# Mutating an antibody Fv against a Rhodobacterales Hpt domain

This site poses a problem of mixed chemistry: its helices set a run of carboxylates right beside methionine, phenylalanine and aliphatic side chains. A binder has to cover the nonpolar surface without stranding the charges. The target was an Hpt domain-containing protein from Rhodobacterales. The structures and outcomes here are all predictions, with no measured affinities behind them.

Target sequence: MIDWNRIRELRDEIGAEDFAEVAEMFVSEVDSSIDALRGGPDMGTLAEDLHFLKGSALNLGFAELSNQCQQGETAARGGHPETVDVQSIVAVYDASRQEFLNSALVKGAA

Starting Fv: VH: EVQLVESGGGLVQPGGSLRLSCAASGFKIYHYAMHWVRQSPGKGLEWVARILPSGGRIRYADSVKGRFTISADTSKNTAYLQMNSLRAEDTAIYYCSRFVFLLLSAYDYWGQGTLVTVSS VL: DIQMTQSPILLSASVGDRVTITCRASQDISKYLAWYQQRTNGSPRLLIYSYDKLESGVPSRFSGSRSGTDFTLTISSLQPEDEADYYCQQQLGRLVTFGAGTKVEIK

Folding the sequences together gives this model.
């Protein structure tokens, strides 16, 4: 679900005292993209939306989200955006988000 | 299309007050750190304040702490900078900008700026 | 505070020249550096983020590189529309700082 080595690298780069605030900023930005998908994906931009979300997931270490966004991006670029399981993508993010924000790395820094 | 429009600048005497507005469109400010950055001939570009509305987090540059207040009204999609006890060194063009951590800490959109002149 | 020392302050070059602008951080800032262009009477425009990633719509003649705490913006073939002020910016942690700027003039 989550690449904790990537998250630890990010925390070390930013510094422990600032990591909780940066984590909140990151999650808030990803929430914006996910809320757009919840509200009904735009089939004309879905491939680009998933490409962006995949990159965001990789930066934060949300490995399962990244994998599902990659699969969805491939389907959408292949002319089949209606086959993308948006609800599964949203559910994986919601689970990853909860696990991340409840982790000692994030809560302990706050 | 993302747009940021600053307003509320003007000429004010030292010790006076102004309230700047940053009206955003094309995205919801609730999800983004919104910053004020000012530009003056003597100091160049200088970060002033930020607010992350979703988490309620606010930070100020030391030069403005206690004098400036940043706020957001998410129902109007607008950020504000209340500037009190203005000094000559606060004279600058004030930009609002969207800060994006996903771009690894960069400002991807800037408004046109609003000029604040503090002069006796 | 992290200081960003930008050089040169003024750069005068001809159309077609390769130009470089350097920004040195006073401490390690990892990859968290951005470059901005500001034309006369304009607002800053993001060129490069994460020290070497080109923002959408920015011409490929712009590039960025890093060696330790030294960061470089390169314009491979200077064009007339590149006459502008250029700024580096960092944010690691809670504070944002900018370099003092480099004015690029066409001679």
């Amino acid at each position: 679900m989550i690449d904790w080595n990537r998250i630890r690298e990010l925390r070390d780069e930013i510094g422990a005292e600032d990591f909780a605030e940066v984590a909140e900023m990151f999650v808030s930005e990803v929430d914006s993209s996910i809320d757009a998908l919840r509200g009904g994906p735009d089939m004309g931009t879905l491939a680009e939306d998933l490409h962006f979300l995949k990159g965001s997931a990789l930066n934060l270490g949300f490995a399962e989200l990244s994998n599902q966004c990659q699969q969805g991006e491939t389907a959408a670029r292949g002319g089949h955006p209606e086959t993308v399981d948006v609800q599964s993508i949203v559910a994986v993010y919601d689970a990853s988000r909860q696990e991340f924000l409840n982790s000692a790395l994030v809560k302990g820094a706050a | 299309e993302v747009q940021l429009v600053e307003s509320g600048g003007g000429l004010v005497q030292p010790g006076g007050s102004l309230r700047l507005s940053c009206a955003a469109s094309g995205f919801k400010i609730y999800h983004y750190a919104m910053h004020w950055v000012r530009q003056s001939p003597g100091k160049g570009l200088e970060w002033v304040a930020r607010i992350l509305p979703s988490g309620g987090r606010i930070r100020y540059a030391d030069s403005v702490k206690g004098r400036f207040t940043i706020s957001a009204d998410t129902s109007k999609n607008t950020a504000y900078l209340q500037m009190n006890s203005l000094r000559a060194e606060d004279t600058a063009i004030y930009y609002c900008s969207r800060f994006v951590f996903l771009l690894l800490s960069a400002y991807d959109y800037w408004g046109q700026g609003t000029l604040v002149t503090v002069s006796s | 505070d992290i200081q960003m020392t930008q050089s040169p302050i003024l750069l005068s070059a001809s159309v077609g020249d390769r130009v470089t602008i350097t920004c040195r951080a006073s401490q390690d800032i990892s990859k968290y550096l951005a470059w901005y262009q500001q034309r006369t009477n304009g607002s800053p425009r993001l060129l490069i983020y994460s020290y070497d990633k080109l923002e959408s719509g920015v011409p490929s003649r712009f590039s960025g590189s890093r060696s330790g705490t030294d960061f470089t913006l390169t314009i491979s073939s200077l064009q007339p529309e590149d006459e502008a002020d250029y700024y580096c910016q960092q944010q690691l942690g809670r504070l944002v700082t900018f370099g003092a700027g480099t004015k690029v003039e066409i001679k």

HC and LC mark the antibody's heavy and light chains, and numbering is sequential along each chain. In the starting model, HC R50, R57 and R59 paired with target E21 and E24, CDR-H1 lay along target S28 to D35, and HC F101 and L102 met the hydrophobic patch around target F26. This design served as the first lead.

## HC Y32F and LC S30I

For this binder, HC Y32F with LC S30I was predicted to help binding. In CDR-H1, the phenylalanine stayed against target E29 and added S32. In CDR-L1, the isoleucine replaced a hydrogen bond to target E13 with packing. Both mutations removed a hydroxyl, which may have made burial cheaper, but their contributions could not be separated. This variant became the current lead.

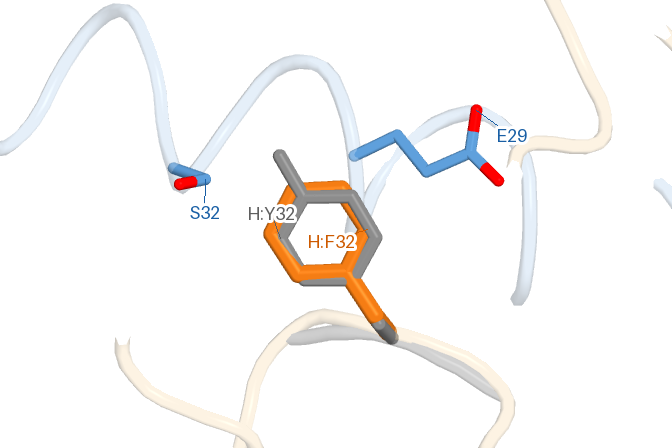
HC Y32F beside target E29 and S32, with the old side chain gray, the new one orange and target residues blue. Only one of the repeated predictions is pictured each time, with dashes for its possible hydrogen bonds; the text counts only contacts that most of the models share.

## HC F32N and L52A

The HC F32N/L52A variant was predicted to be a far worse binder than the current lead. HC F32 had rested on target E29 and S32, and HC L52, in CDR-H2, on target M25. Shrinking both plausibly removed too much packing, though the model found no reliable pose in which to check.

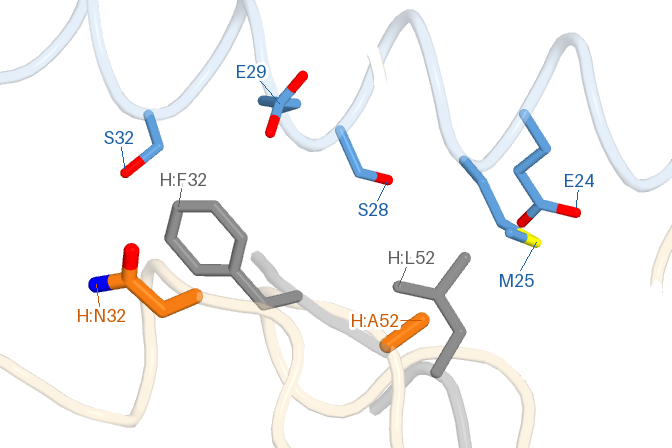
HC F32N and L52A with target E24, M25, S28, E29 and S32.

## HC H31Y

The predicted affinity of HC H31Y came out ahead of the current lead. Like histidine, tyrosine hydrogen-bonded to target D35 and, through its backbone, to target S28. It gave up a bond to the S28 backbone but extended its packing from target D31 and S32 to S28 and D35. The larger ring probably covered the helix better, and the mutation was kept.

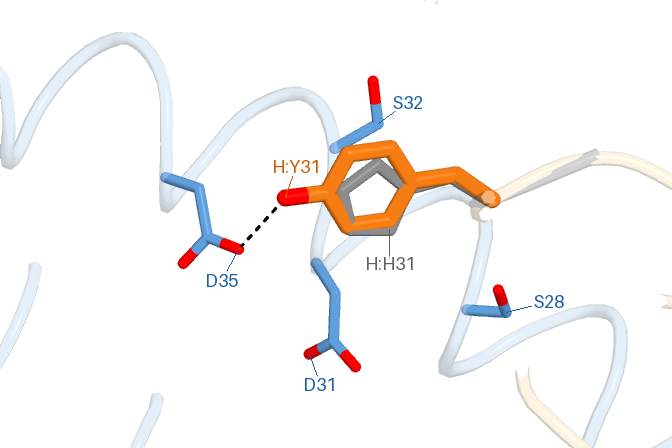
HC H31Y with target S28, D31, S32 and D35.

## HC F32K and V100Y

Together, HC F32K and V100Y were predicted to hinder binding severely. Lysine lost the ring's packing on target E29, formed no salt bridge in return, and only grazed target S32. In CDR-H3, tyrosine remained as marginal to target E29 as valine had been. The missing ring is the likelier cause, although neither mutation was tested alone.

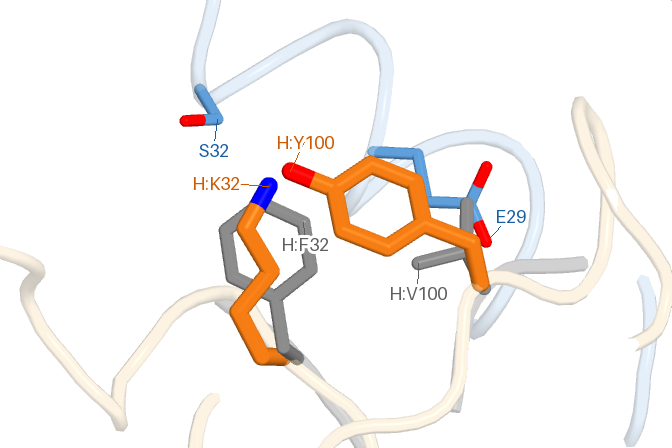
HC F32K and V100Y near target E29 and S32.

## HC R57E

The HC R57E variant was modelled as a much poorer binder than the current lead. This CDR-H2 arginine had lain against target E21 and formed a salt bridge with target E24. No trustworthy pose emerged, but a carboxylate here would presumably turn attraction into repulsion.

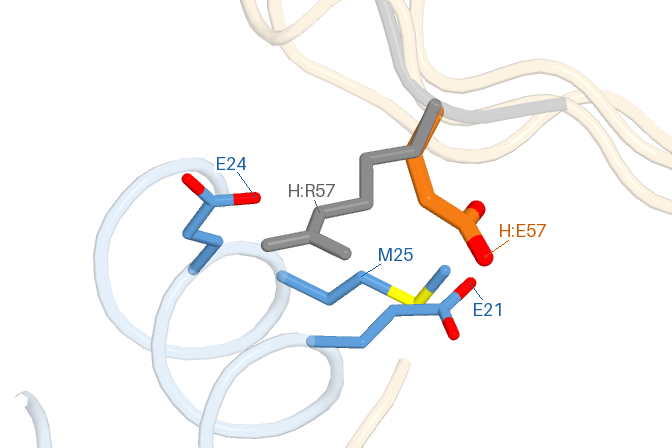
HC R57E, laid onto the earlier design's pose, with target E21, E24 and M25.

## HC L103N and L104F

With HC L103N and L104F, computed affinity rose above that of the current lead. Neither CDR-H3 leucine had made steady contact. The asparagine now packed against target F52 and S56 and hydrogen-bonded to target S56 and N59, a natural match for an amide. The phenylalanine made no lasting contact, though it may have shaped the loop. Both were carried forward.

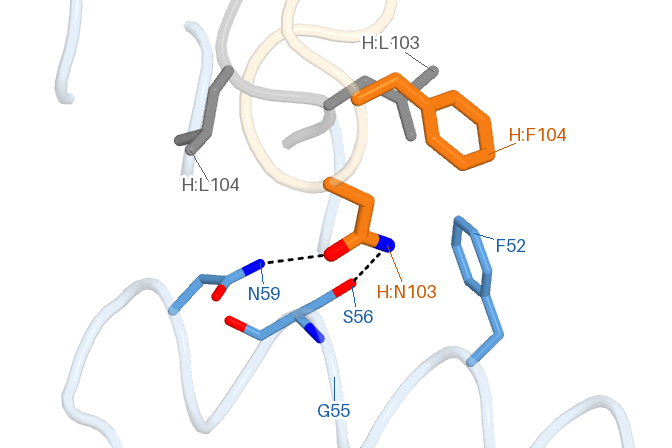
HC L103N and L104F with target F52, G55, S56 and N59.

## HC L52H and F101L

HC L52H with F101L was expected to weaken binding. Histidine kept target M25 but lost E24. Leucine retained the backbone bond to target E29 and the packing on F26, while trading V22 for M25. HC R50 also slipped off target M25. Either mutation could have loosened the fit around this methionine.

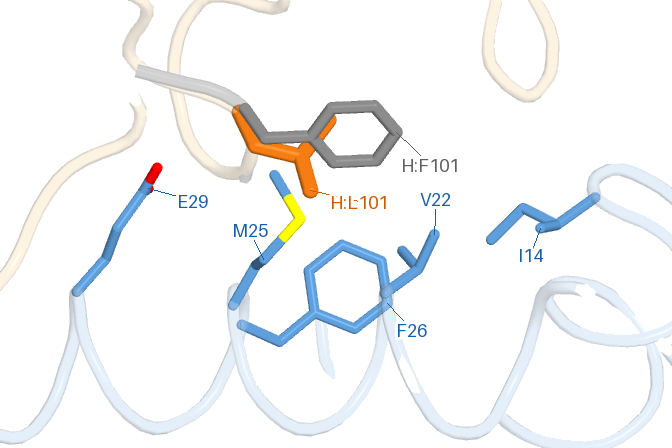
HC F101L with target I14, V22, M25, F26 and E29.

## HC Y30F and Y31S

The HC Y30F/Y31S variant was predicted to bind far less well than the current lead. HC position 30 only brushed target S28 with either ring. Serine kept the backbone bond to target S28 and contact with S32, but lost D31 and D35. Farther away, HC N103 lost its bond to target N59. The shortened side chain seems the likelier culprit.

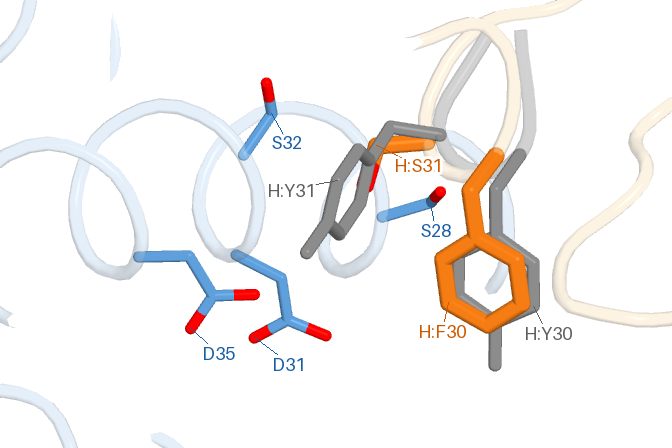
HC Y30F and Y31S with target S28, D31, S32 and D35.

## HC K28A and F101Y

In predicted affinity, HC K28A with F101Y surpassed the current lead and replaced it. HC position 28, in CDR-H1, had no steady contact before or after. Tyrosine kept target F26 and the backbone bond to E29 while shifting from V22 to M25, and HC L52 gained target S28. Leucine had made the same shift in a poorer variant, so that contact alone does not explain the gain, and neither mutation can take sole credit.

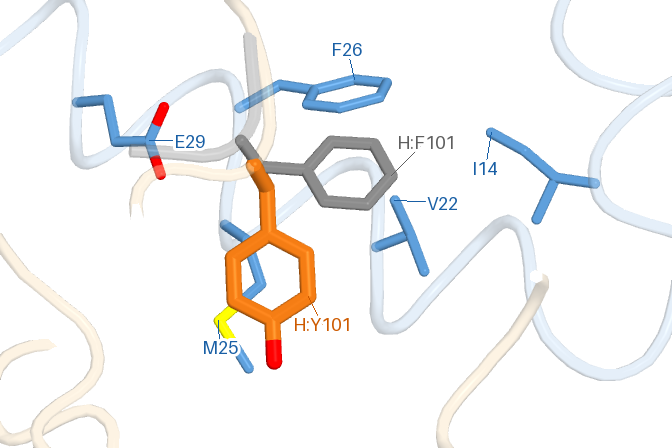
HC F101Y with target I14, V22, M25, F26 and E29.

## LC L92P

LC L92P was predicted to be roughly binding-neutral and was not kept. Both leucine and proline barely reached target E13 and I14, so this CDR-L3 position apparently had little at stake.

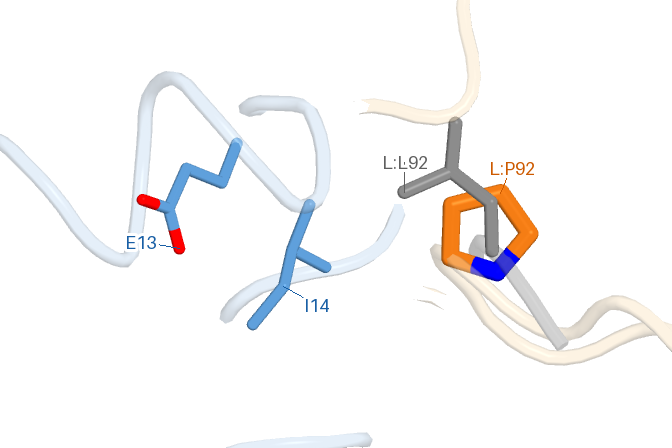
LC L92P near target E13 and I14.

## HC Y31R

The HC Y31R variant was computed to be a far weaker binder than the current lead. Arginine formed salt bridges with target D31 and D35, but lost tyrosine's packing on D35. CDR-H2 contacts also shifted: HC R50 left target M25, and HC L52 left target E24 and S28 for E21. Ion pairs, costly to desolvate, seemingly could not replace the ring's fit.

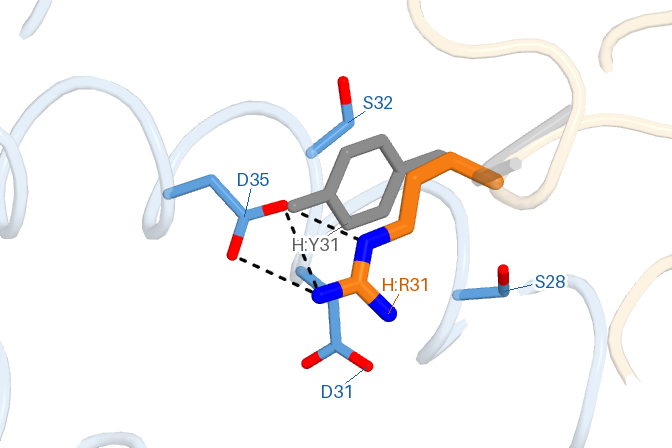
HC Y31R with target S28, D31, S32 and D35.

## HC L102F

The modelled affinity of HC L102F fell far behind the current lead. Leucine had sat among target F26, S56, N59 and L60. Phenylalanine kept these and added target E29 and V30, but neighboring HC N103 lost its hydrogen bonds to target S56 and N59. The extra bulk probably displaced the loop.

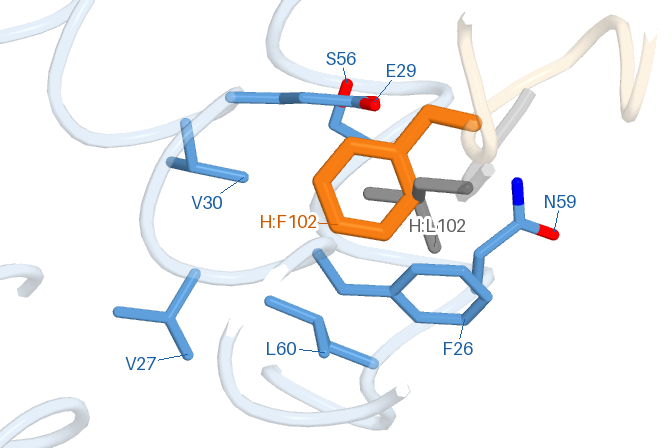
HC L102F with target F26, E29, V30, S56, N59 and L60.

## HC L102F and LC Y32H

Combining HC L102F with LC Y32H was predicted to impair binding greatly. The phenylalanine again spread onto target E29 and V30, and HC N103 lost its bond to target S56. In CDR-L1, histidine gave up tyrosine's hydrogen bond and packing with target E13. Since HC L102F alone had fared badly, the histidine's own cost remained unclear.

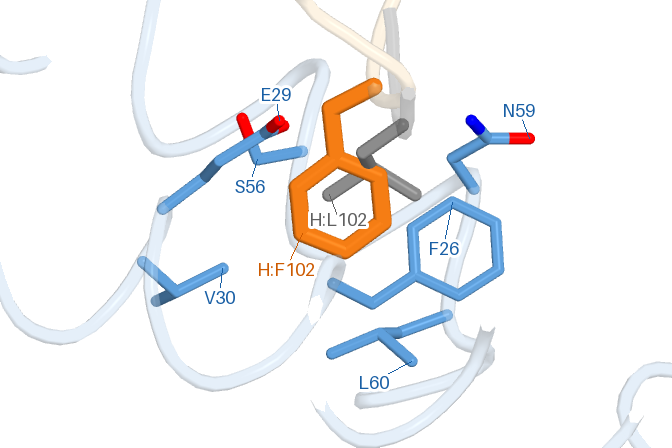
HC L102F with target F26, E29, V30, S56, N59 and L60.

## HC G55Q

The HC G55Q variant was predicted to bind about as well as the current lead, which stayed in place. Glutamine packed against target E24, which this CDR-H2 glycine had only skimmed, but HC L52 lost its own contact there. The changes may have cancelled.

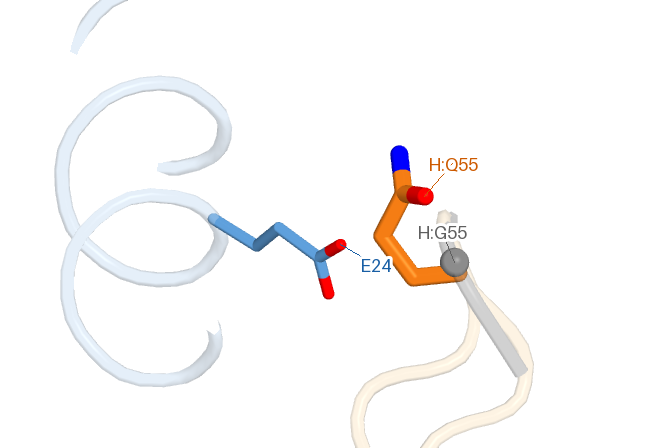
HC G55Q beside target E24.

## HC Y101R and LC G93P

For HC Y101R with LC G93P, expected affinity came out behind the current lead. Arginine preserved tyrosine's contacts and added target V22, while the CDR-L3 proline settled against target D18 and V22. These added contacts do not explain the decline, but an unpaired charge among nonpolar residues, or a stiffened LC loop, might.

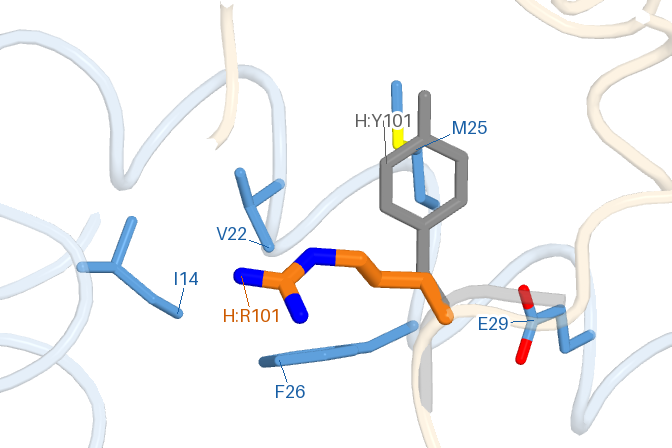
HC Y101R with target I14, V22, M25, F26 and E29.

## HC F99Y and L102K

HC F99Y with L102K was predicted to reduce binding sharply. HC position 99 stayed at the fringe of target E29. Lysine made backbone bonds to target E29 and N59 but lost all of leucine's packing, and HC N103 lost both its hydrogen bonds. A charged side chain was probably ill-suited to the pocket lined by target F26 and L60.

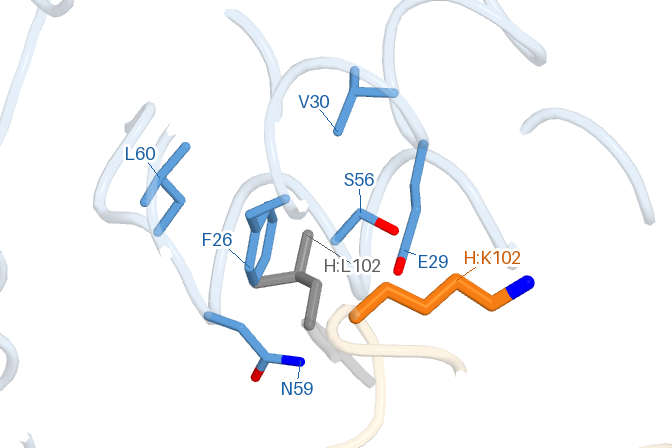
HC L102K with target F26, E29, V30, S56, N59 and L60.

## What this target wants from a binder

The best design carried HC K28A, H31Y, Y32F, F101Y, L103N and L104F, plus LC S30I. Its interface was confidently modelled, and it was predicted to bind far better than the starting Fv.

Final Fv: VH: EVQLVESGGGLVQPGGSLRLSCAASGFAIYYFAMHWVRQSPGKGLEWVARILPSGGRIRYADSVKGRFTISADTSKNTAYLQMNSLRAEDTAIYYCSRFVYLNFSAYDYWGQGTLVTVSS VL: DIQMTQSPILLSASVGDRVTITCRASQDIIKYLAWYQQRTNGSPRLLIYSYDKLESGVPSRFSGSRSGTDFTLTISSLQPEDEADYYCQQQLGRLVTFGAGTKVEIK

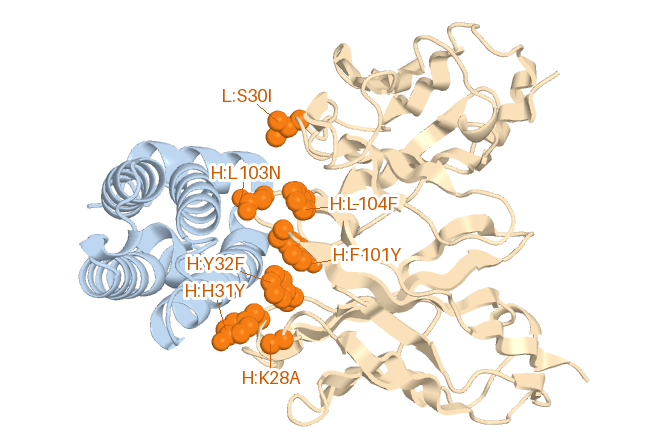
The final complex, with the target pale blue, the binder pale orange and side chains that differ from the start as orange spheres.

The predictions favored positive charge facing target E21 and E24, supplied by HC R50, R57 and R59, although only R57 was tested. Along target S28 to D35 they favored rings: tyrosine at HC 31 and, on evidence from paired mutations, phenylalanine at HC 32. Around target M25 and F26, the best models had leucine at HC 52 and tyrosine at HC 101. They preferred leucine at HC 102, beside an asparagine at HC 103 bonded to target S56 and N59. LC I30 and Y32 covered target E13.

The predictions argued against an acid at HC 57, small or basic replacements for the rings at HC 31 and 32, and extra bulk or charge at HC 102. Even on this acidic surface, new salt bridges or added contacts could accompany weaker predicted binding when neighboring interactions were lost.